# Shaping a minibinder against ribonuclease H

The target is ribonuclease H from Pseudomonadota: MARPVEIFTDGACKGNPGPGGWGALLRFGAHEKELKGGEPDTTNNRMELMAVIQSLEALTRPCAVELTVDSRYVRDGVERWMPRWKRNGWLTRERKPVKNKDLWERLDQAMTGHQIRWNWIKGHSGHAENERADQLANQGIPRSRSRG

The starting design is a minibinder of 79 residues: QSEEEDEEEFFKQIMLSEQQKEYKDMSDEEVKRKFFKSFDEFRKTSKSEESKVIAKLSDKQYEELYKEFMELRRRRRRR

Folding the sequences together gives this model.
Amino acid sequence: MARPVEIFTDGACKGNPGPGGWGALLRFGAHEKELKGGEPDTTNNRMELMAVIQSLEALTRPCAVELTVDSRYVRDGVERWMPRWKRNGWLTRERKPVKNKDLWERLDQAMTGHQIRWNWIKGHSGHAENERADQLANQGIPRSRSRG
Amino acid sequence: QSEEEDEEEFFKQIMLSEQQKEYKDMSDEEVKRKFFKSFDEFRKTSKSEESKVIAKLSDKQYEELYKEFMELRRRRRRR
Repeated sequence: MARPVEIFTDGACKGNPGPGGWGALLRFGAHEKELKGGEPDTTNNRMELMAVIQSLEALTRPCAVELTVDSRYVRDGVERWMPRWKRNGWLTRERKPVKNKDLWERLDQAMTGHQIRWNWIKGHSGHAENERADQLANQGIPRSRSRG
Repeated sequence: QSEEEDEEEFFKQIMLSEQQKEYKDMSDEEVKRKFFKSFDEFRKTSKSEESKVIAKLSDKQYEELYKEFMELRRRRRRR
């Protein structure tokens, strides 16, 4: 079995909606890379999705991936909702576009080609790598412009 | 494929991804110039583990990496 790239992600948001950030730790053997970013007007769920998307997009060739995520929203999407949405064109029962369709489609594309083993965890579970991802997410949150 | 080669590929992927973001809005001519200027920077500094891996590439190997970069850029823009 090929050595996996280990990925740990988290999102954060001040308010919902509000300024938000996302963070990820990528590890391959003894080597680590930290990713982070943010948006001024977003939601926690979007930042949790963005962290996963950005991590997978960082991999430009097919990889074996172990992806640790602290998000029930991402879990439910990946395990339950996306199979139906991909079949029906990303529509709700009322035949409206699903919430966050743009990011779900991007996630689907980013997952393509990789062999992903998902590891869903509960927040504050004592996982040091996800605590670092949380720190990166908070670092990614844009500052409010202050009056000079 | 050796462990050393796998590590090299990991760092190459990360570098390509970071440069895709950095050069997103540039013309192809400017991208080419910056991509090869980055090679000179990697060879001069060699301060990070990523820099050291990239600095060891031959000119030919780096040109092949540039071709891979441009192909990925073309695919991502064509939606």

The site on the target combines three kinds of structure. Its strands supply Val5, Trp22, Leu26, Phe28, His31 and Lys33, and its helices supply Gln54, Glu57, Ala58, Arg106 and Gln109. Loops add Met1, Ala2, Arg3, Leu59, Thr60, Arg61 and Cys63. Hydrophobic side chains therefore share the site with charged and polar ones.

All structures and outcomes here are computed rather than measured, and real binding may differ.

Each variant is made from the working design, the best so far, and compared with it. Mutations always refer to the binder. At first the working design is the starting sequence, which has no reliably predicted position on the target.

## Gln13Ser

What happens when a long polar side chain in helix 1 becomes a short one? Gln13Ser is predicted to weaken binding and is dropped. Serine can still form hydrogen bonds, with less reach than glutamine, but neither design docks reliably, so no particular contact can be blamed.

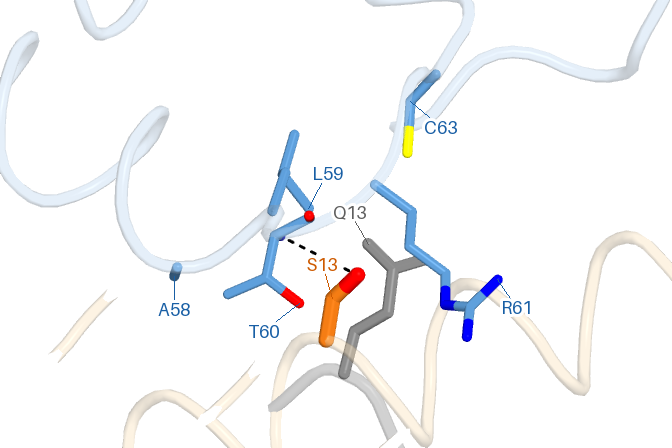
Gln13Ser near target Ala58, Leu59, Thr60, Arg61 and Cys63, with the old side chain in gray, the new one in orange and the target's residues in blue. Dashes in these pictures mark polar contacts in a single prediction; the text follows the consensus of the predictions, so the two can differ.

## Glu7Gln and Gln13His

How does helix 1 respond to losing a negative charge and gaining an imidazole ring? With Glu7Gln and Gln13His together, the modelled interface deteriorates, and neither is kept. The binder's placement stays uncertain, and the effects of the two mutations cannot be separated.

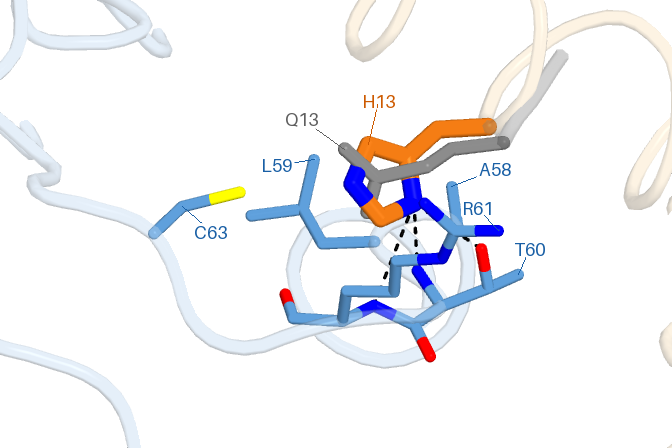
Gln13His with target Ala58, Leu59, Thr60, Arg61 and Cys63.

## Ser17Leu and Glu68Asp

What about a larger, hydrophobic residue in helix 1 and a shorter acid in helix 4? Ser17Leu with Glu68Asp is predicted to weaken binding, so the pair is set aside. Without a dependable model of either complex, we cannot tell whether the added bulk, the shorter reach or both are responsible.

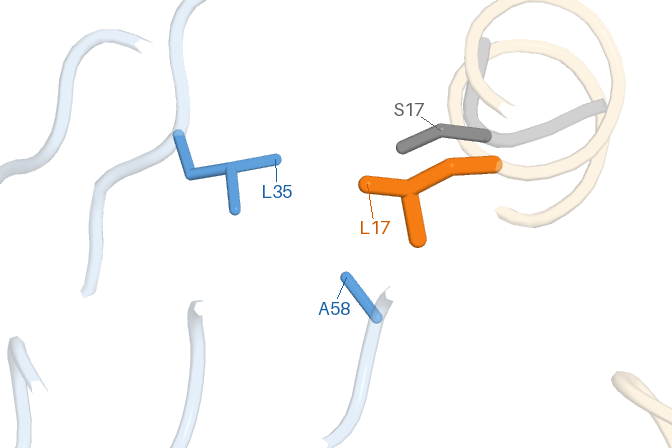
Ser17Leu with target Leu35 and Ala58, the old binder superimposed on the new pose.

## Gln13Asp

Does a negative charge suit position 13 of helix 1? The modelled interface deteriorates with Gln13Asp, and glutamine stays. Aspartate is shorter and gives up the amide's ability to donate hydrogen bonds, although the uncertain docking cannot show whether either difference matters.

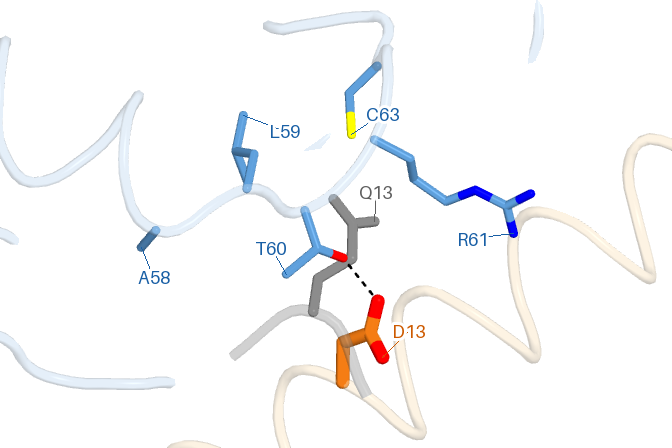
Gln13Asp beside target Ala58, Leu59, Thr60, Arg61 and Cys63.

## Ile14Phe

What does an aromatic ring do at the next position in helix 1? Ile14Phe is predicted to weaken binding and is discarded. Phenylalanine offers a broader, flatter hydrophobic surface than isoleucine, but the binder still finds no definite position, leaving the cause open.

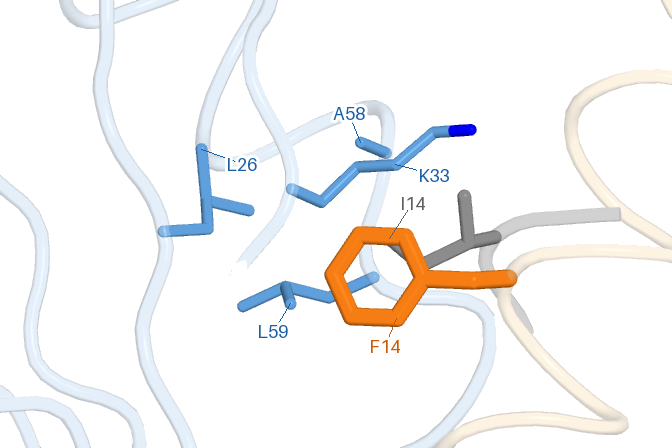
Ile14Phe with target Leu26, Lys33, Ala58 and Leu59.

## Glu9Pro

How does the binder take a proline in helix 1? Under Glu9Pro the modelled interface deteriorates, so glutamate remains. Proline lacks the backbone NH that helical hydrogen bonding uses, and the mutation also removes a charge. Either could be costly, but there are no trustworthy contacts to decide between them.

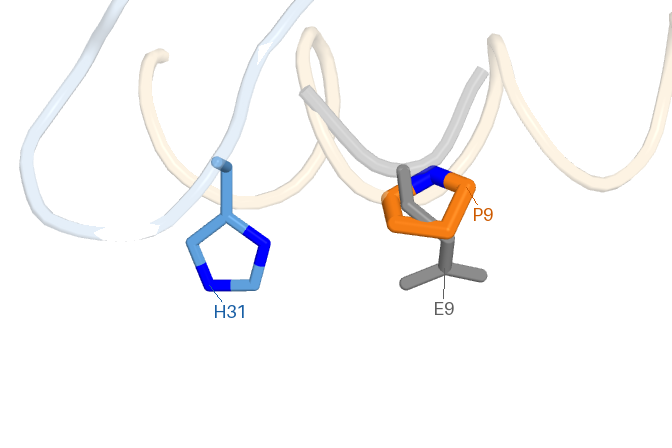
Glu9Pro and target His31, with the old binder overlaid on the new pose.

## Ile14Trp

What if position 14 of helix 1 carries the largest aromatic side chain? Ile14Trp is predicted to weaken binding and is not retained. Both aromatic replacements fare worse than isoleucine, which may reflect a preference for a compact side chain, though neither gives a complex reliable enough to check.

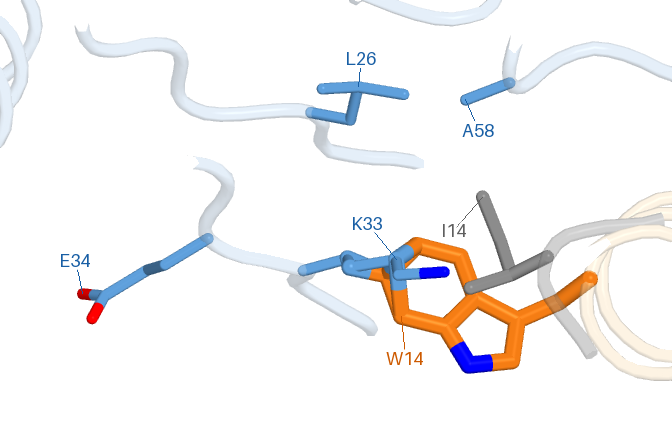
Ile14Trp with target Leu26, Lys33, Glu34 and Ala58.

## Arg77Leu

What follows from exchanging a charge for a hydrophobic group at the arginine-rich end of helix 4? The modelled interface deteriorates with Arg77Leu, and the working design is unchanged. Docking is unresolved before and after, so contacts offer no explanation.

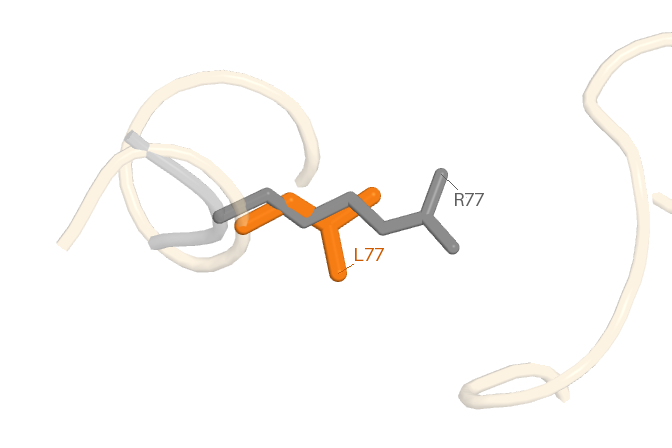
Arg77Leu, with the old binder superimposed on the new pose and no target residue near enough to draw.

## Phe10Val

How does a smaller hydrophobic residue fare at position 10 of helix 1? Phe10Val is predicted to weaken binding and is dropped. Valine has less surface to bury, and its branching close to the backbone suits helices poorly. With no settled complex, these remain possibilities.

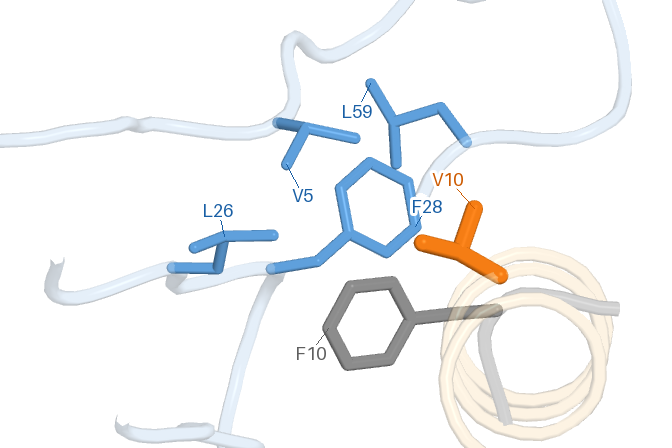
Phe10Val among target Val5, Leu26, Phe28 and Leu59.

## Leu72Phe

Does helix 4 prefer an aliphatic or an aromatic side chain at position 72? With Leu72Phe the modelled interface deteriorates, so leucine stays. The mutation keeps the hydrophobic character and changes size and shape, but the binder's position is too uncertain to reveal a cause.

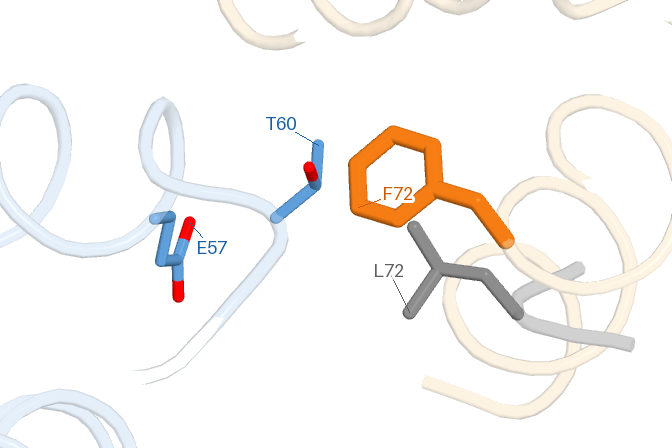
Leu72Phe next to target Glu57 and Thr60.

## Gln20Leu

What happens when a polar residue further along helix 1 becomes hydrophobic? The modelled interface improves with Gln20Leu, and this variant becomes the working design.

The binder now takes up a defined position on the target, yet Leu20 makes no consistent contact with it. The benefit is therefore probably indirect. Leucine favors helices and may steady the binder's own fold, helping to present other side chains to the target.

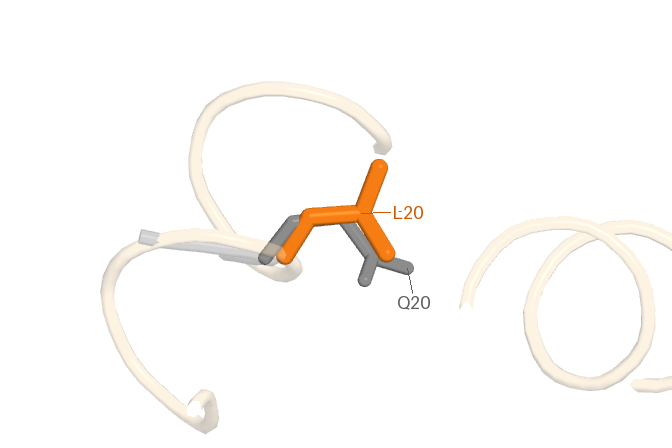
Gln20Leu, with no target residue close enough to be shown.

## Leu72Ser

With Leu20 in place, what does a small polar residue do at position 72 of helix 4? Leu72Ser is predicted to weaken binding greatly and is rejected.

Leu72 rests against the target's Thr60, in a loop. With serine, the whole binder loses its defined placement. Removing most of the side chain may take away support for that contact or for the binder's own helical packing.

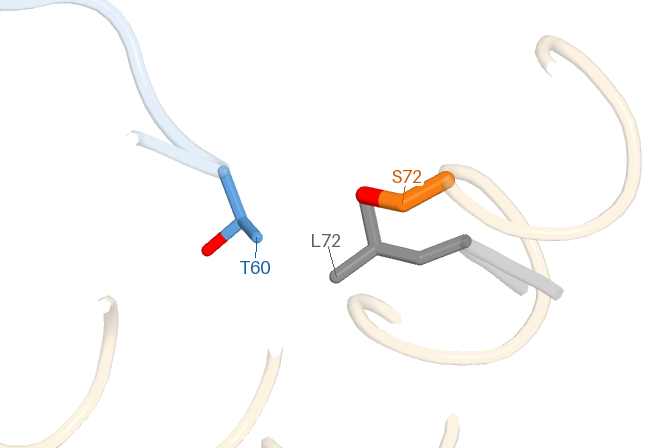
Leu72Ser beside target Thr60.

## Lys21Leu

How does another leucine fare right beside Leu20 in helix 1? Lys21Leu makes the modelled interface deteriorate, and lysine is kept.

Lys21 forms a hydrogen bond with Gln54 in a target helix. Leucine's side chain cannot do this, and the variant no longer docks reliably. The lost bond is a plausible cause, and it suggests why the same substituting residue can have opposite effects at neighboring positions.

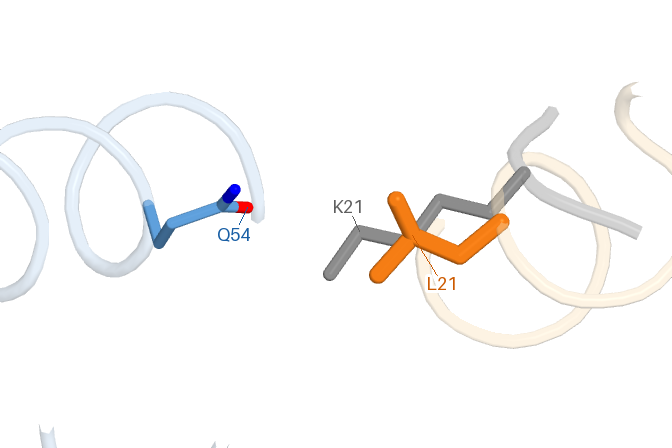
Lys21Leu and target Gln54.

## Phe10Met

Can a flexible hydrophobic chain stand in for the ring at position 10 of helix 1? The modelled interface deteriorates sharply with Phe10Met, which is discarded.

Phe10 nestles against the target's Val5 and Phe28, both on strands, whereas the methionine variant has no dependable docking position. Since valine also fared worse here, hydrophobicity alone seems insufficient. A broad, rigid ring probably fits this patch better than either alternative.

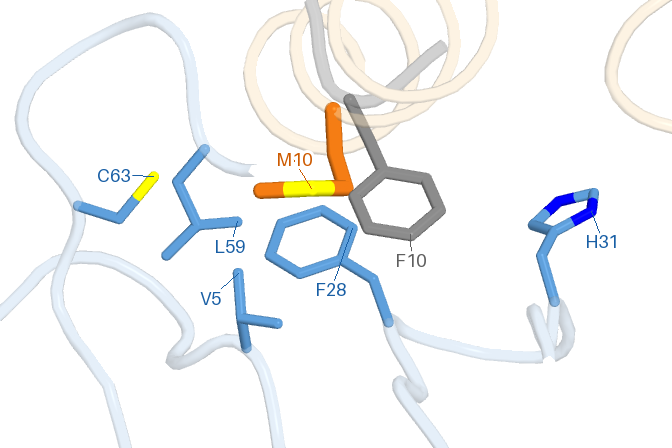
Phe10Met with target Val5, Phe28, His31, Leu59 and Cys63.

## Arg76Met

What if an arginine in helix 4 becomes a long but uncharged residue? Arg76Met is predicted to weaken binding, so arginine remains.

Arg76 makes a hydrogen bond to the backbone of the target's Glu57, while Met76 has no lasting contact with the target. Arginine's guanidinium group is a good donor to a backbone carbonyl. Methionine keeps much of the length but has no such donor, which likely accounts for the loss.

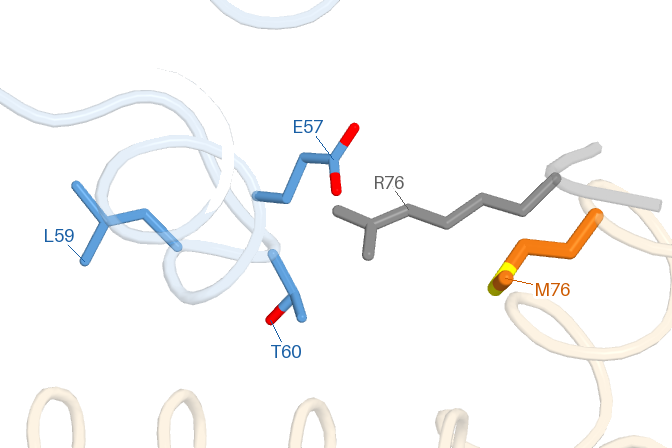
Arg76Met near target Glu57, Leu59 and Thr60.

## Leu72Lys

How does position 72 of helix 4 respond to a long side chain with a positive tip? Leu72Lys is predicted to weaken binding substantially and is dropped.

Where leucine leans on the target's Thr60, lysine leaves the complex without a reliable arrangement. Lysine has plenty of carbon, but it is flexible and its charge is costly to bury. Together with the phenylalanine and serine results, this hints that a compact, branched side chain suits the position.

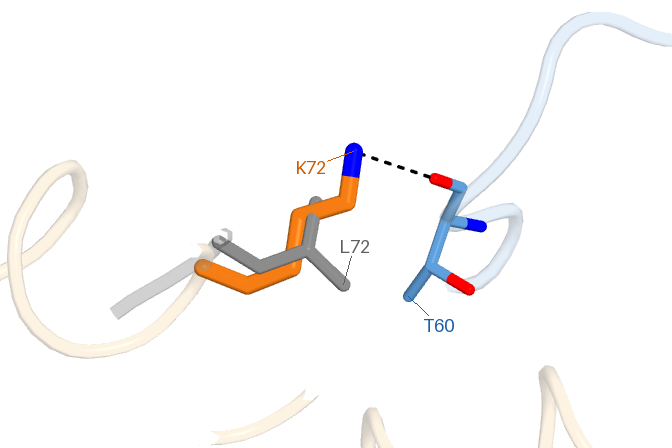
Leu72Lys beside target Thr60.

## Lys12Ile

What comes of replacing a positive charge in helix 1 with a branched hydrophobic group? Lys12Ile is predicted to strengthen binding and joins Leu20 in the working design.

Lys12 has no persistent target contact, and Ile12 only grazes the target's Arg61. Elsewhere, the binder's Glu7 comes to lie against target Phe28, while binder Glu49 loses its contact with target His31. So light a touch from isoleucine hardly explains the gain. Removing a positive charge near Arg61 may ease repulsion, or helix 1 may simply sit better.

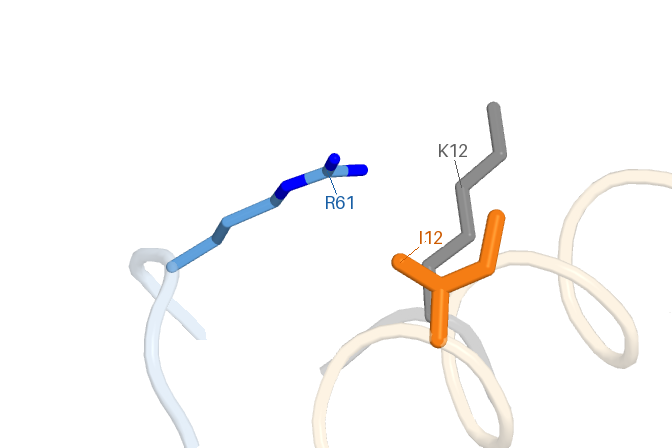
Lys12Ile and target Arg61.

## Asp6Glu and Leu72Thr

What happens when an acid in helix 1 is lengthened and position 72 in helix 4 becomes threonine? With Asp6Glu and Leu72Thr together, the modelled interface improves, and both are carried forward.

Asp6 lies against the target's Met1 and Phe28. Glu6 keeps those contacts and adds a hydrogen bond to the backbone of Ala2 and a salt bridge with Arg3, plausibly because its extra methylene lets the carboxylate reach further. The binder's Glu7 also gains a salt bridge with Arg3, while binder Glu3 loses its own.

Thr72 only brushes the target's Thr60, against which leucine packed, so close packing there is apparently dispensable in this variant. Threonine is compact and branched, but we cannot tell whether it helps or is a cost that Glu6 offsets. Neither mutation is tested alone, so the gain belongs to the pair.

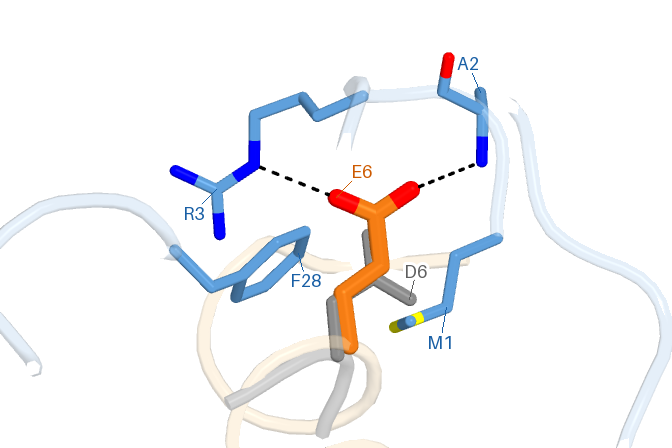
Asp6Glu with target Met1, Ala2, Arg3 and Phe28.

## Gln13Ser in the current working design

How does serine at position 13 of helix 1 fare alongside the mutations now in place? Gln13Ser is again predicted to weaken binding, and glutamine is retained.

Gln13 packs against the target's Leu59 and Arg61 and forms hydrogen bonds to the backbone of Thr60 and Arg61. Ser13 directs its hydrogen bonding to Thr60 alone, using both backbone and side-chain groups, and the packing disappears. Further along the helix, binder Glu6 and Glu9 lose contact with target Met1, and Glu6 loses its bond to the Ala2 backbone, although binder Glu3 regains a salt bridge with Arg3.

The shorter side chain seems to shift how helix 1 sits. Glutamine's combination of reach and a flexible, neutral amide may also explain why histidine and aspartate appear in poorer variants, though histidine is never tested alone.

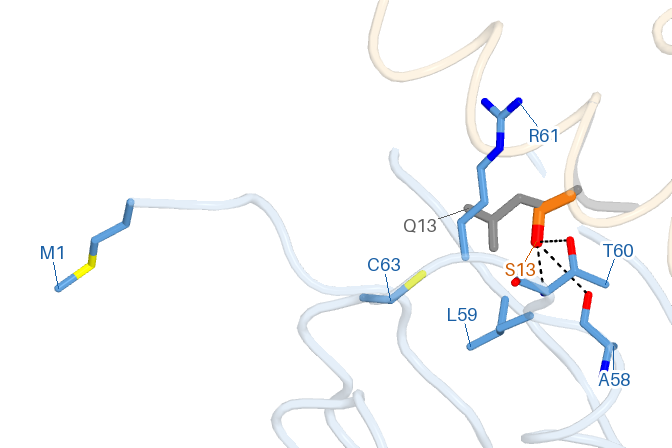
Gln13Ser with target Met1, Ala58, Leu59, Thr60, Arg61 and Cys63.

## The resulting design

The best design overall carries Asp6Glu, Lys12Ile, Gln20Leu and Leu72Thr. Its modelled interface is greatly improved over the start and is predicted with confidence.

Its sequence is: QSEEEEEEEFFIQIMLSEQLKEYKDMSDEEVKRKFFKSFDEFRKTSKSEESKVIAKLSDKQYEELYKEFMETRRRRRRR

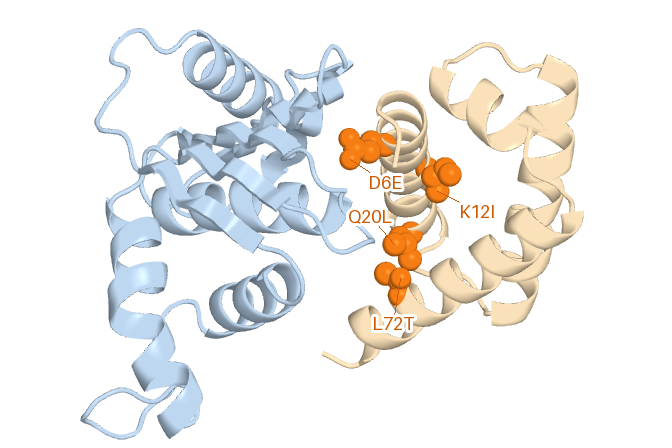
The final complex, with the target in pale blue, the binder in pale orange and the side chains that differ from the start as orange spheres.

## What this target wants from a binder

The predictions favor an interface carried mainly by helix 1, with an aromatic anchor. The binder's Phe10 lies against target Met1, Val5 and Phe28. Around it, binder Phe11, Ile14, Leu16 and Ser17 meet target His31, Lys33, Thr60 and Ala58, respectively. At position 13, the preferred residue is glutamine, long enough to pack along the target's Leu59 to Arg61 loop while bonding to its backbone.

The modelled complex also pairs the target's positive charges with glutamates. Binder Glu6 and Glu7 form salt bridges with Arg3, Glu9 and Glu68 with Arg61, and Glu18 with Lys33. From helix 4, Arg76 supplies a hydrogen-bond donor for the target's Glu57 backbone. Positions with little or no target contact matter too, as hydrophobic residues at 12 and 20 are both predicted to strengthen binding.

The predictions argue against replacing the ring at position 10, shortening Gln13, putting aromatic residues at 14 or proline at 9, and exchanging Lys21, Arg76 or Arg77 for the hydrophobic residues tried. At position 72 they disfavor phenylalanine and, strongly, serine and lysine. The favored choices there are leucine, or threonine in the company of Glu6.